# Fitting a minibinder to a PPOX class F420-dependent enzyme

The starting design is a 63-residue minibinder with two helices joined by a loop. Helix 1 lies across the target and makes most of the contacts, while the loop and helix 2 touch the edges of the site. The target is a PPOX class F420-dependent enzyme from a Gammaproteobacteria bacterium.

Target sequence: MLLPNEKYLSLRTFRKSGAGVDTPVWFASDYNKKLYIFSAGNAGKIKRLRNSSKSEVTRCDFKGGSLGKWLNCQAFLVEDPAEAERAHSLLISKYGWSMLLTDILSKITGRFPRRIYIRVEL

Starting design: SILEALWKARSFVEDILIEIYNMEDADDYPDLREAKKILEKIYKVLDKLVKKLEKKLGYHHHH

Each round mutates the best design so far and is compared with it. All structures, and all verdicts on whether binding rises, falls or holds, come from computation rather than measurement.

## Along helix 1

Q: Binder E14 hydrogen-bonds to target Y8 and rests against target F62. What does E14→R do?

A: The modelled interaction gets weaker, and the mutation is dropped. No reliable binding arrangement emerges, so there are no new contacts to inspect. Reversing the charge near target K7 may be the trouble.

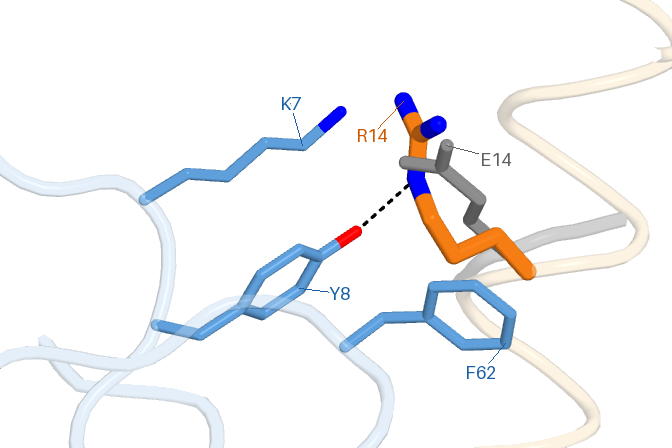
E14→R beside target K7, Y8 and F62, with the old side chain in gray, the new one in orange and target residues in blue. Dashes in these pictures mark polar contacts in a single prediction; a bond that most other predictions lack is treated as absent in the text.

Q: Binder I16 makes a hydrophobic contact with L101 on a target helix. How does I16→Q fare?

A: Predicted affinity is about the same, so the starting design stays. Glutamine hydrogen-bonds to target S98 instead, apparently an even trade for the hydrophobic contact.

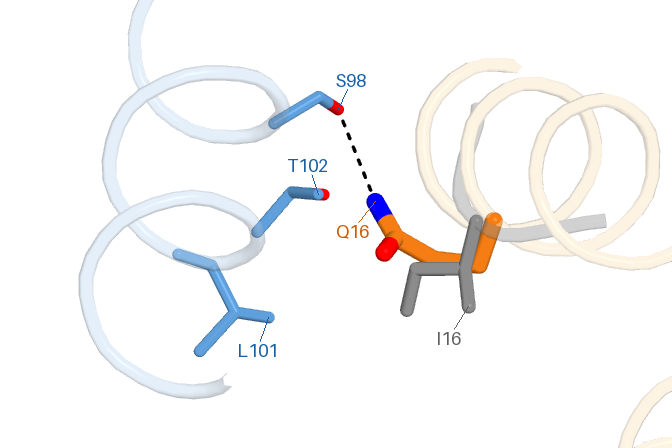
I16→Q with target S98, L101 and T102.

Q: Binder D15 forms a salt bridge with target K7, hydrogen-bonds to Y8 and S98, and touches W26. Binder N22 hydrogen-bonds to target K45. What happens with D15→S + N22→S?

A: The pair is expected to enhance affinity, and both mutations carry forward. S15 keeps target W26 and S98 but gives up Y8 and K7, and binder S11 also loses K7. S22 holds target K45 through both side chain and backbone, and adds a hydrogen bond to the target's P24 backbone. These bonds may outweigh the losses, though neither mutation is tested alone.

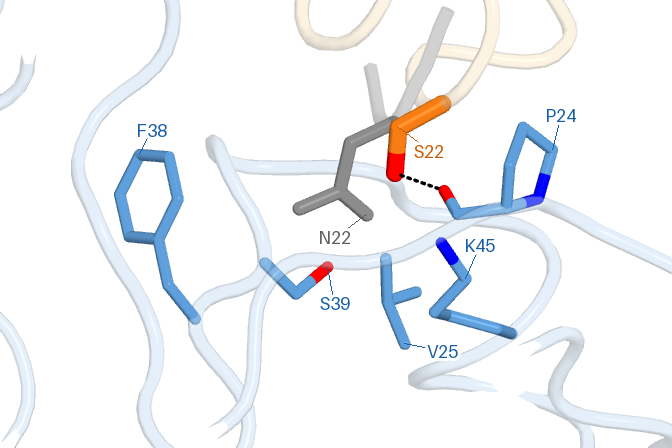
N22→S among target P24, V25, F38, S39 and K45.

Q: Binder I16 now has no steady partner, I18 nestles among target Y8, P24, W26 and F62, and Y43 on helix 2 leans on that same F62. What comes of I16→Q + I18→V + Y43→E?

A: Predicted affinity is higher, and all three join the best design so far. Q16 hydrogen-bonds to target T102 and the S98 backbone. V18 keeps the isoleucine's partners and adds target V25, while E43 still touches target F62. The binder's S15 backbone gains bonds to target Y8 and W26, although binder E14 loses K7 and Y8. A smaller residue at 18 may let the helix settle differently, but the credit cannot be divided.

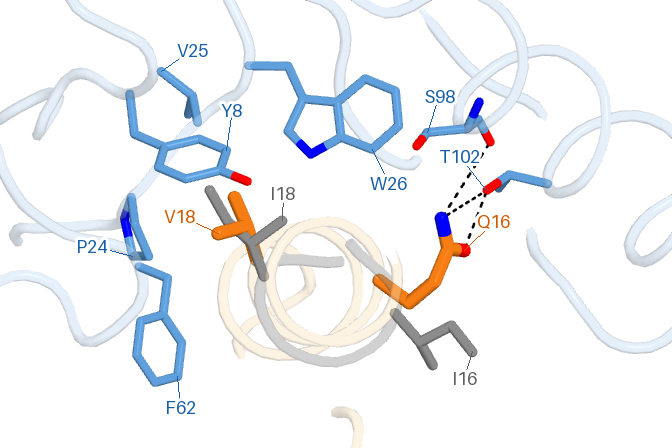
I18→V and I16→Q with target Y8, P24, V25, W26, F62, S98 and T102.

## The F62 flank and the binder's loop

Q: Binder E14 and E43 both touch target F62. In the binder's loop, E24 sits against target T23 and G44 and forms salt bridges with K45 and R48. What is the effect of E14→Q + E24→R + E43→V?

A: Predicted affinity is far lower, and none is kept. The binder finds no convincing placement. Three negative charges vanish together, and an arginine at 24 would plausibly repel target K45 and R48, but no single mutation can be blamed.

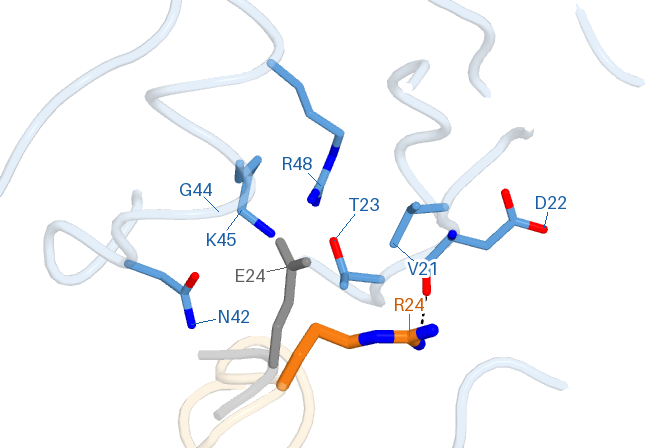
E24→R near target T23, N42, G44, K45 and R48.

Q: Binder E14's one steady partner is target F62. How does E14→V play out?

A: The modelled interaction gets much weaker, so glutamate stays. Valine contacts both target Y8 and F62, yet binder S11 loses its hydrogen bond to target K7, and binder S15 loses those to Y8 and S98. Glutamate may help position this stretch of helix through its charge, something a nonpolar contact cannot replace.

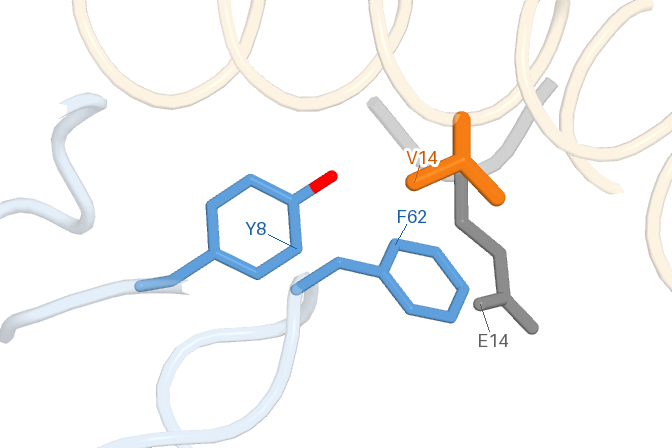
E14→V beside target Y8 and F62.

Q: Binder Y21 lies against target P24, and binder E24 pairs with target K45 and R48. Where does Y21→T + E24→Y lead?

A: This combination is expected to reduce affinity and is set aside. The binder shifts: T21 hydrogen-bonds to target K45 and the P24 backbone, while Y24 moves to target A40, T102 and S106. Binder S22 trades its earlier bonds for contacts with target V25 and W26. The new arrangement apparently fails to repay the lost salt bridges.

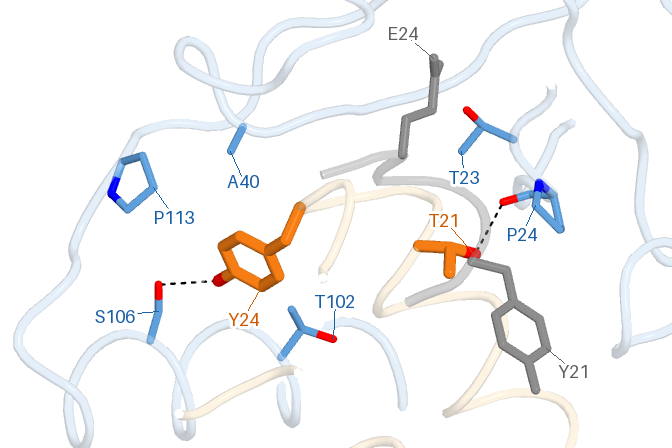
E24→Y and Y21→T with target T23, P24, A40, T102 and S106, the old binder laid onto the new pose.

Q: Starting again from binder E24 and its salt bridges to target K45 and R48, what does E24→Y do alone?

A: Predicted affinity falls sharply, and E24 remains. The binder shifts again, with Y24 against target A40 and T102. Binder E19 gains a salt bridge to target R115, but binder S15 and S22 lose hydrogen bonds. E24 therefore looks like an anchor for the pose. The previous round's smaller loss suggests that T21 partly cushions its removal.

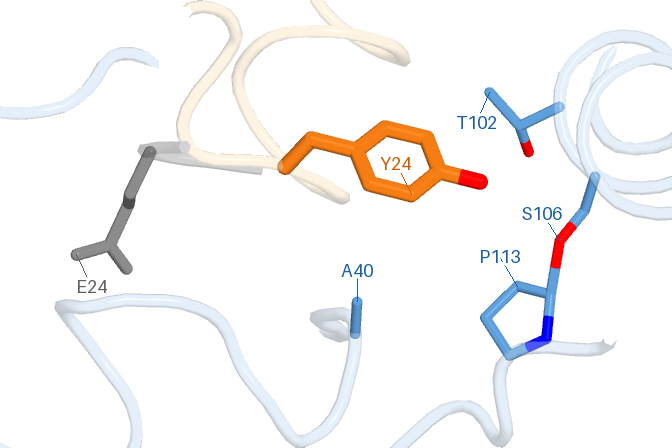
E24→Y with target A40, T102, S106 and P113, the old binder laid onto the new pose.

## The face around target W26

Q: Binder E19 sits against target W26, F38 and T102. What follows from E19→Q?

A: The modelled interaction gets stronger, and Q19 carries forward. Glutamine touches the same three residues, so contacts alone do not explain the gain. Probably a neutral amide is cheaper than a charged carboxylate to shield from water beside two aromatic rings.

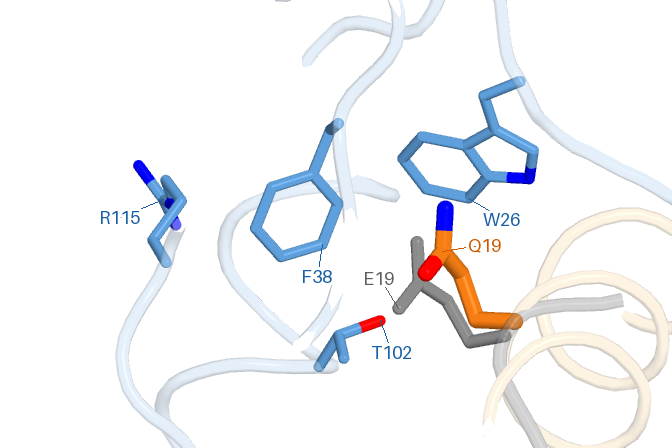
E19→Q with target W26, F38, T102 and R115.

Q: Binder E14 touches target F62, binder S22 hydrogen-bonds to target P24 and K45, and binder D25 has no steady partner. How does E14→S + S22→A + D25→W fare?

A: The trio is expected to reduce affinity greatly and is discarded. S14 still touches target F62, and W25 meets and hydrogen-bonds to target N42. A22 keeps only its backbone bond to target K45. Losing the hydroxyl at 22 and the charge at 14 could both contribute.

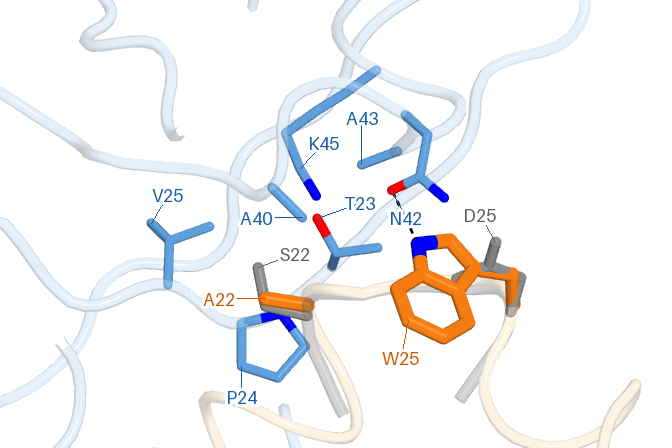
S22→A and D25→W with target T23, P24, V25, A40, N42 and K45.

Q: Binder S15 contacts target Y8 and W26, hydrogen-bonding to both through its backbone. What happens with S15→D, the starting residue?

A: Predicted affinity is higher, making this the best design so far. Aspartate keeps those bonds and adds a salt bridge to target K7 and side-chain hydrogen bonds to Y8 and S98. A short acid seems well matched to this cluster of hydrogen-bond donors. In hindsight, N22→S probably supplied the gain in the earlier pair, although the surrounding design has since changed.

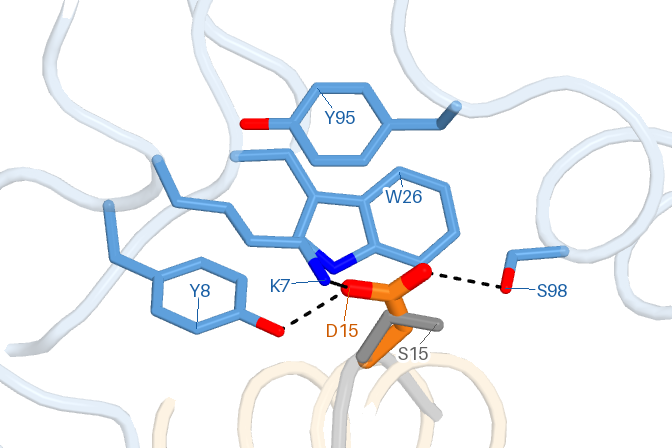
S15→D among target K7, Y8, W26, Y95 and S98.

Q: Binder V18 sits in the hollow lined by target Y8, P24, V25, W26 and F62. What does V18→A do?

A: Predicted affinity is essentially unchanged, and valine stays. Alanine reaches only target Y8 and F62, which suggests that the hollow need not be completely filled.

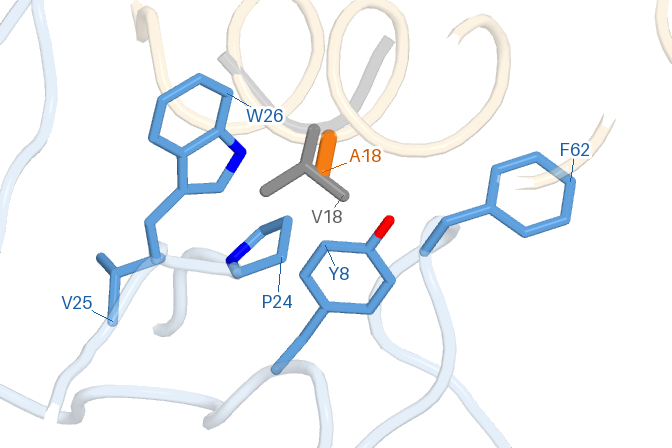
V18→A with target Y8, P24, V25, W26 and F62.

## The end of helix 1 and its neighbours

Q: Binder S22 hydrogen-bonds to target P24, S39 and K45, and binder M23 rests on target G41. What comes of S22→A + M23→F?

A: The modelled interaction gets weaker, so neither is kept. A22 retains just the backbone bond to target K45, and F23 lies against target A40 and N42. Binder Q19 also loses the hydrogen bonds it has by now formed to the target backbone at F38 and A40. The missing hydroxyl is a plausible cause, but the bulky ring may share the blame.

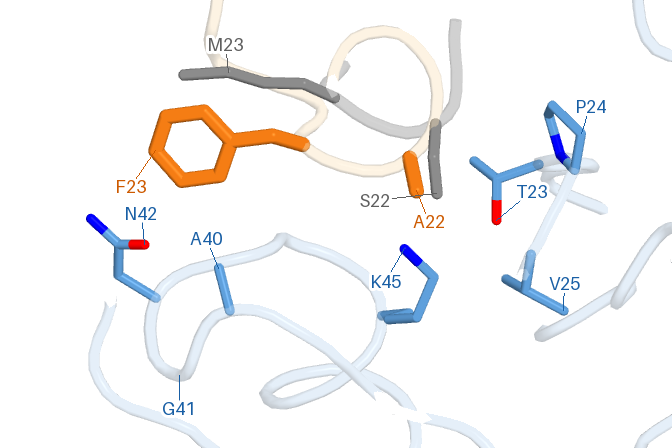
S22→A and M23→F with target P24, V25, A40, G41, N42 and K45.

Q: Binder Y21 spreads across target P24, F62 and K63. What is the effect of Y21→K?

A: It is expected to reduce affinity, and tyrosine stays. Lysine still touches target P24 and hydrogen-bonds to the F62 backbone, but binder Q19 loses its bonds to the target backbone and binder S22 loses target S39. A broad ring probably covers this patch better than a flexible, charged chain.

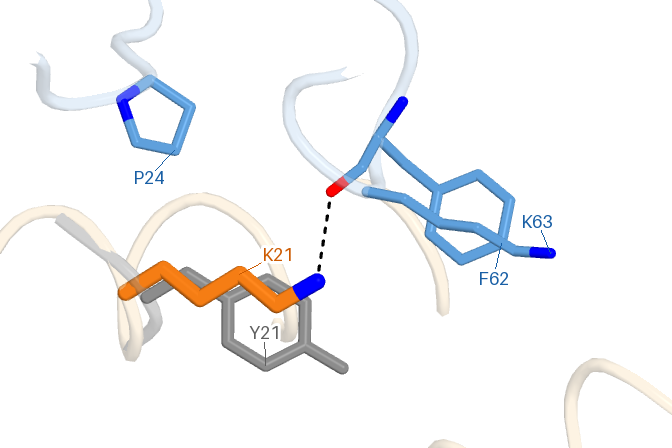
Y21→K beside target P24, F62 and K63.

Q: Binder E14 touches target F62, while binder Q19 contacts target W26 and F38 and bonds to the F38 and A40 backbone. Where does E14→G + Q19→E lead?

A: Predicted affinity is much lower, and both are dropped. G14 only grazes target Y8 and F62, and E19 keeps just target F38. Each could plausibly hurt: glycine tends to destabilize helices, and a carboxylate cannot donate hydrogen bonds as an amide does.

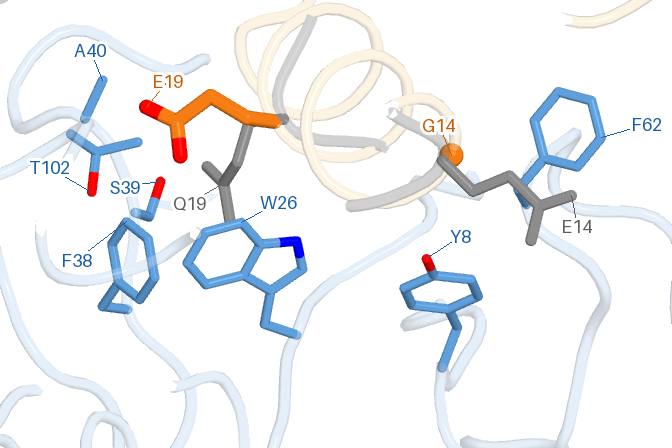
Q19→E and E14→G with target Y8, W26, F38, A40 and F62.

Q: Binder V18 contacts target Y8, P24, V25, W26 and F62. How does V18→F play out?

A: The modelled interaction becomes far weaker, leaving valine in place. Phenylalanine keeps all those partners and adds target C60, but binder D15 loses its backbone bond to target W26, and binder Q19 its bond to F38. The ring is probably too large, levering its neighbours out of position.

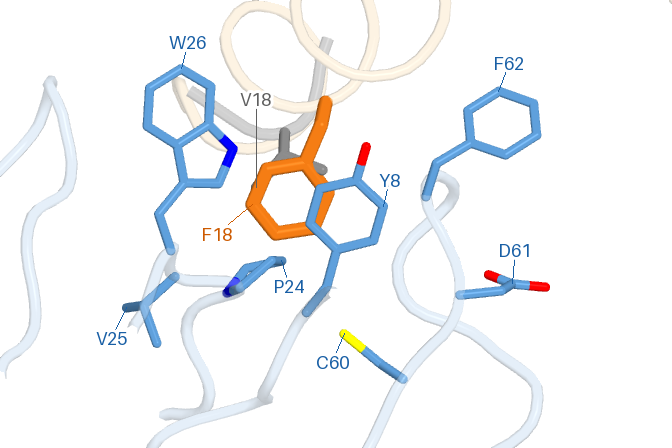
V18→F with target Y8, P24, V25, W26, C60 and F62.

## The rim of the site

Q: Binder M23, at the start of the loop, lies on target G41. What follows from M23→Q?

A: Predicted affinity is lower, so methionine remains. Glutamine contacts target F112 instead, while binder Q19 loses its bonds to the target backbone and binder S22 loses target S39. A flexible, nonpolar side chain may seat this end of the helix best, though these same bonds also vanish with mutations elsewhere.

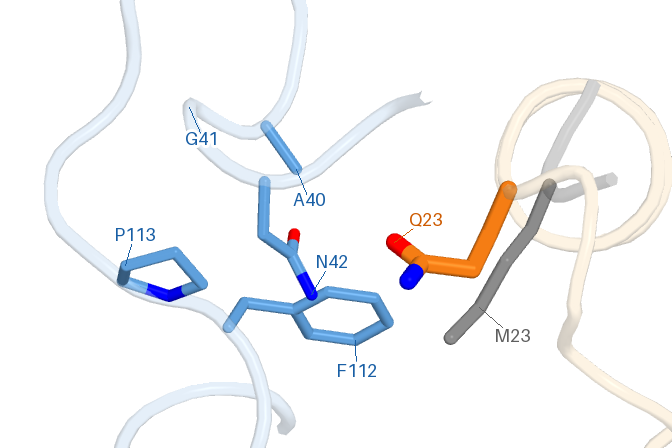
M23→Q with target A40, G41, N42, F112 and P113.

Q: Binder E14 and E43 touch target F62, and binder E24 contacts target T23 and forms a salt bridge with R48. What happens with E14→I + E24→Y + E43→D?

A: A large loss of affinity is predicted, and the set is discarded. No dependable pose is found. The result fits the earlier single mutations at 14 and 24 and says little about D43.

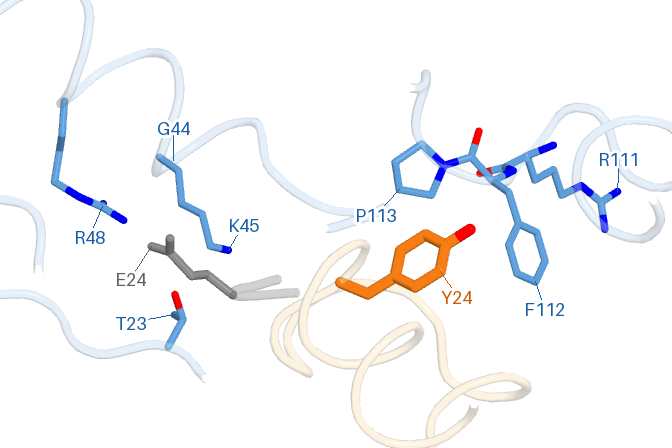
E24→Y near target T23, G44, K45 and R48, the variant laid onto the earlier design's pose.

Q: Binder E14, L17 and E43 all rest against target F62. What does E14→T + L17→I + E43→S do?

A: The modelled interaction gets weaker, and none carries forward. T14 touches target F62 and hydrogen-bonds to Y8, I17 keeps F62, and S43 hardly reaches it. Binder Y21 loses target F62, and binder Q19 its bonds to the target backbone. Disturbed packing and lost negative charge are both possible causes.

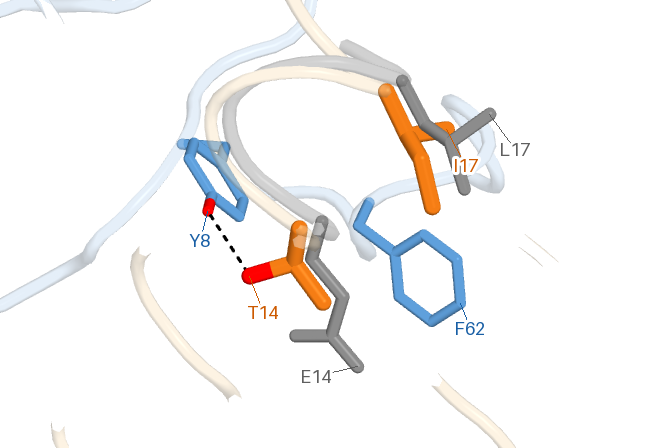
E14→T and L17→I beside target Y8 and F62.

## The interface as a whole

The overall best is the design from the S15→D round. It differs from the start by I16→Q + I18→V + E19→Q + N22→S + Y43→E, with a confidently modelled interface and far higher predicted affinity.

Final design: SILEALWKARSFVEDQLVQIYSMEDADDYPDLREAKKILEKIEKVLDKLVKKLEKKLGYHHHH

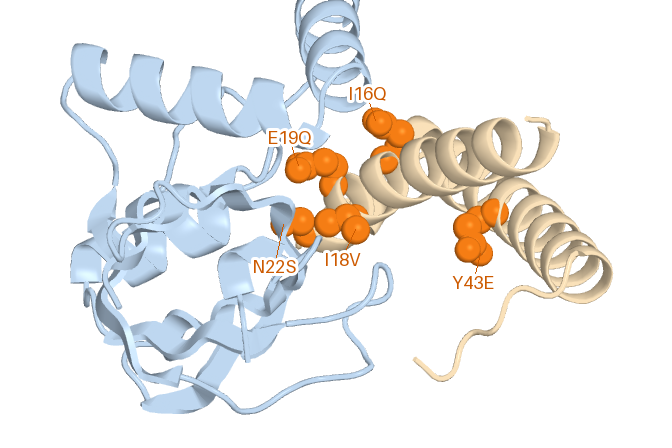
The whole final complex, with the target in pale blue, the binder in pale orange and side chains that differ from the start as orange spheres.

The predictions favor a helix with acidic anchors on either side of a compact centre. Binder D15 engages target K7, Y8 and S98, and binder E24 pairs with target R48. Glutamate is also favored at binder position 14: every variant replacing it has lower predicted affinity, despite its modest contacts.

Between the anchors, the predictions favor valine or alanine at binder position 18, neutral glutamine at 19 against target W26 and F38, and serine at 22 to hydrogen-bond with target P24, S39 and K45. Tyrosine at 21 and methionine at 23 suit the rim. Binder position 16 accepts isoleucine or glutamine, while 17 and 43 are never tested alone.

The things to avoid are a large ring at binder position 18, a negative charge at 19, and the loss of the acids at 14, 15 or 24. On this target, an extra contact is not expected to help if it disturbs the hydrogen bonds that seat helix 1.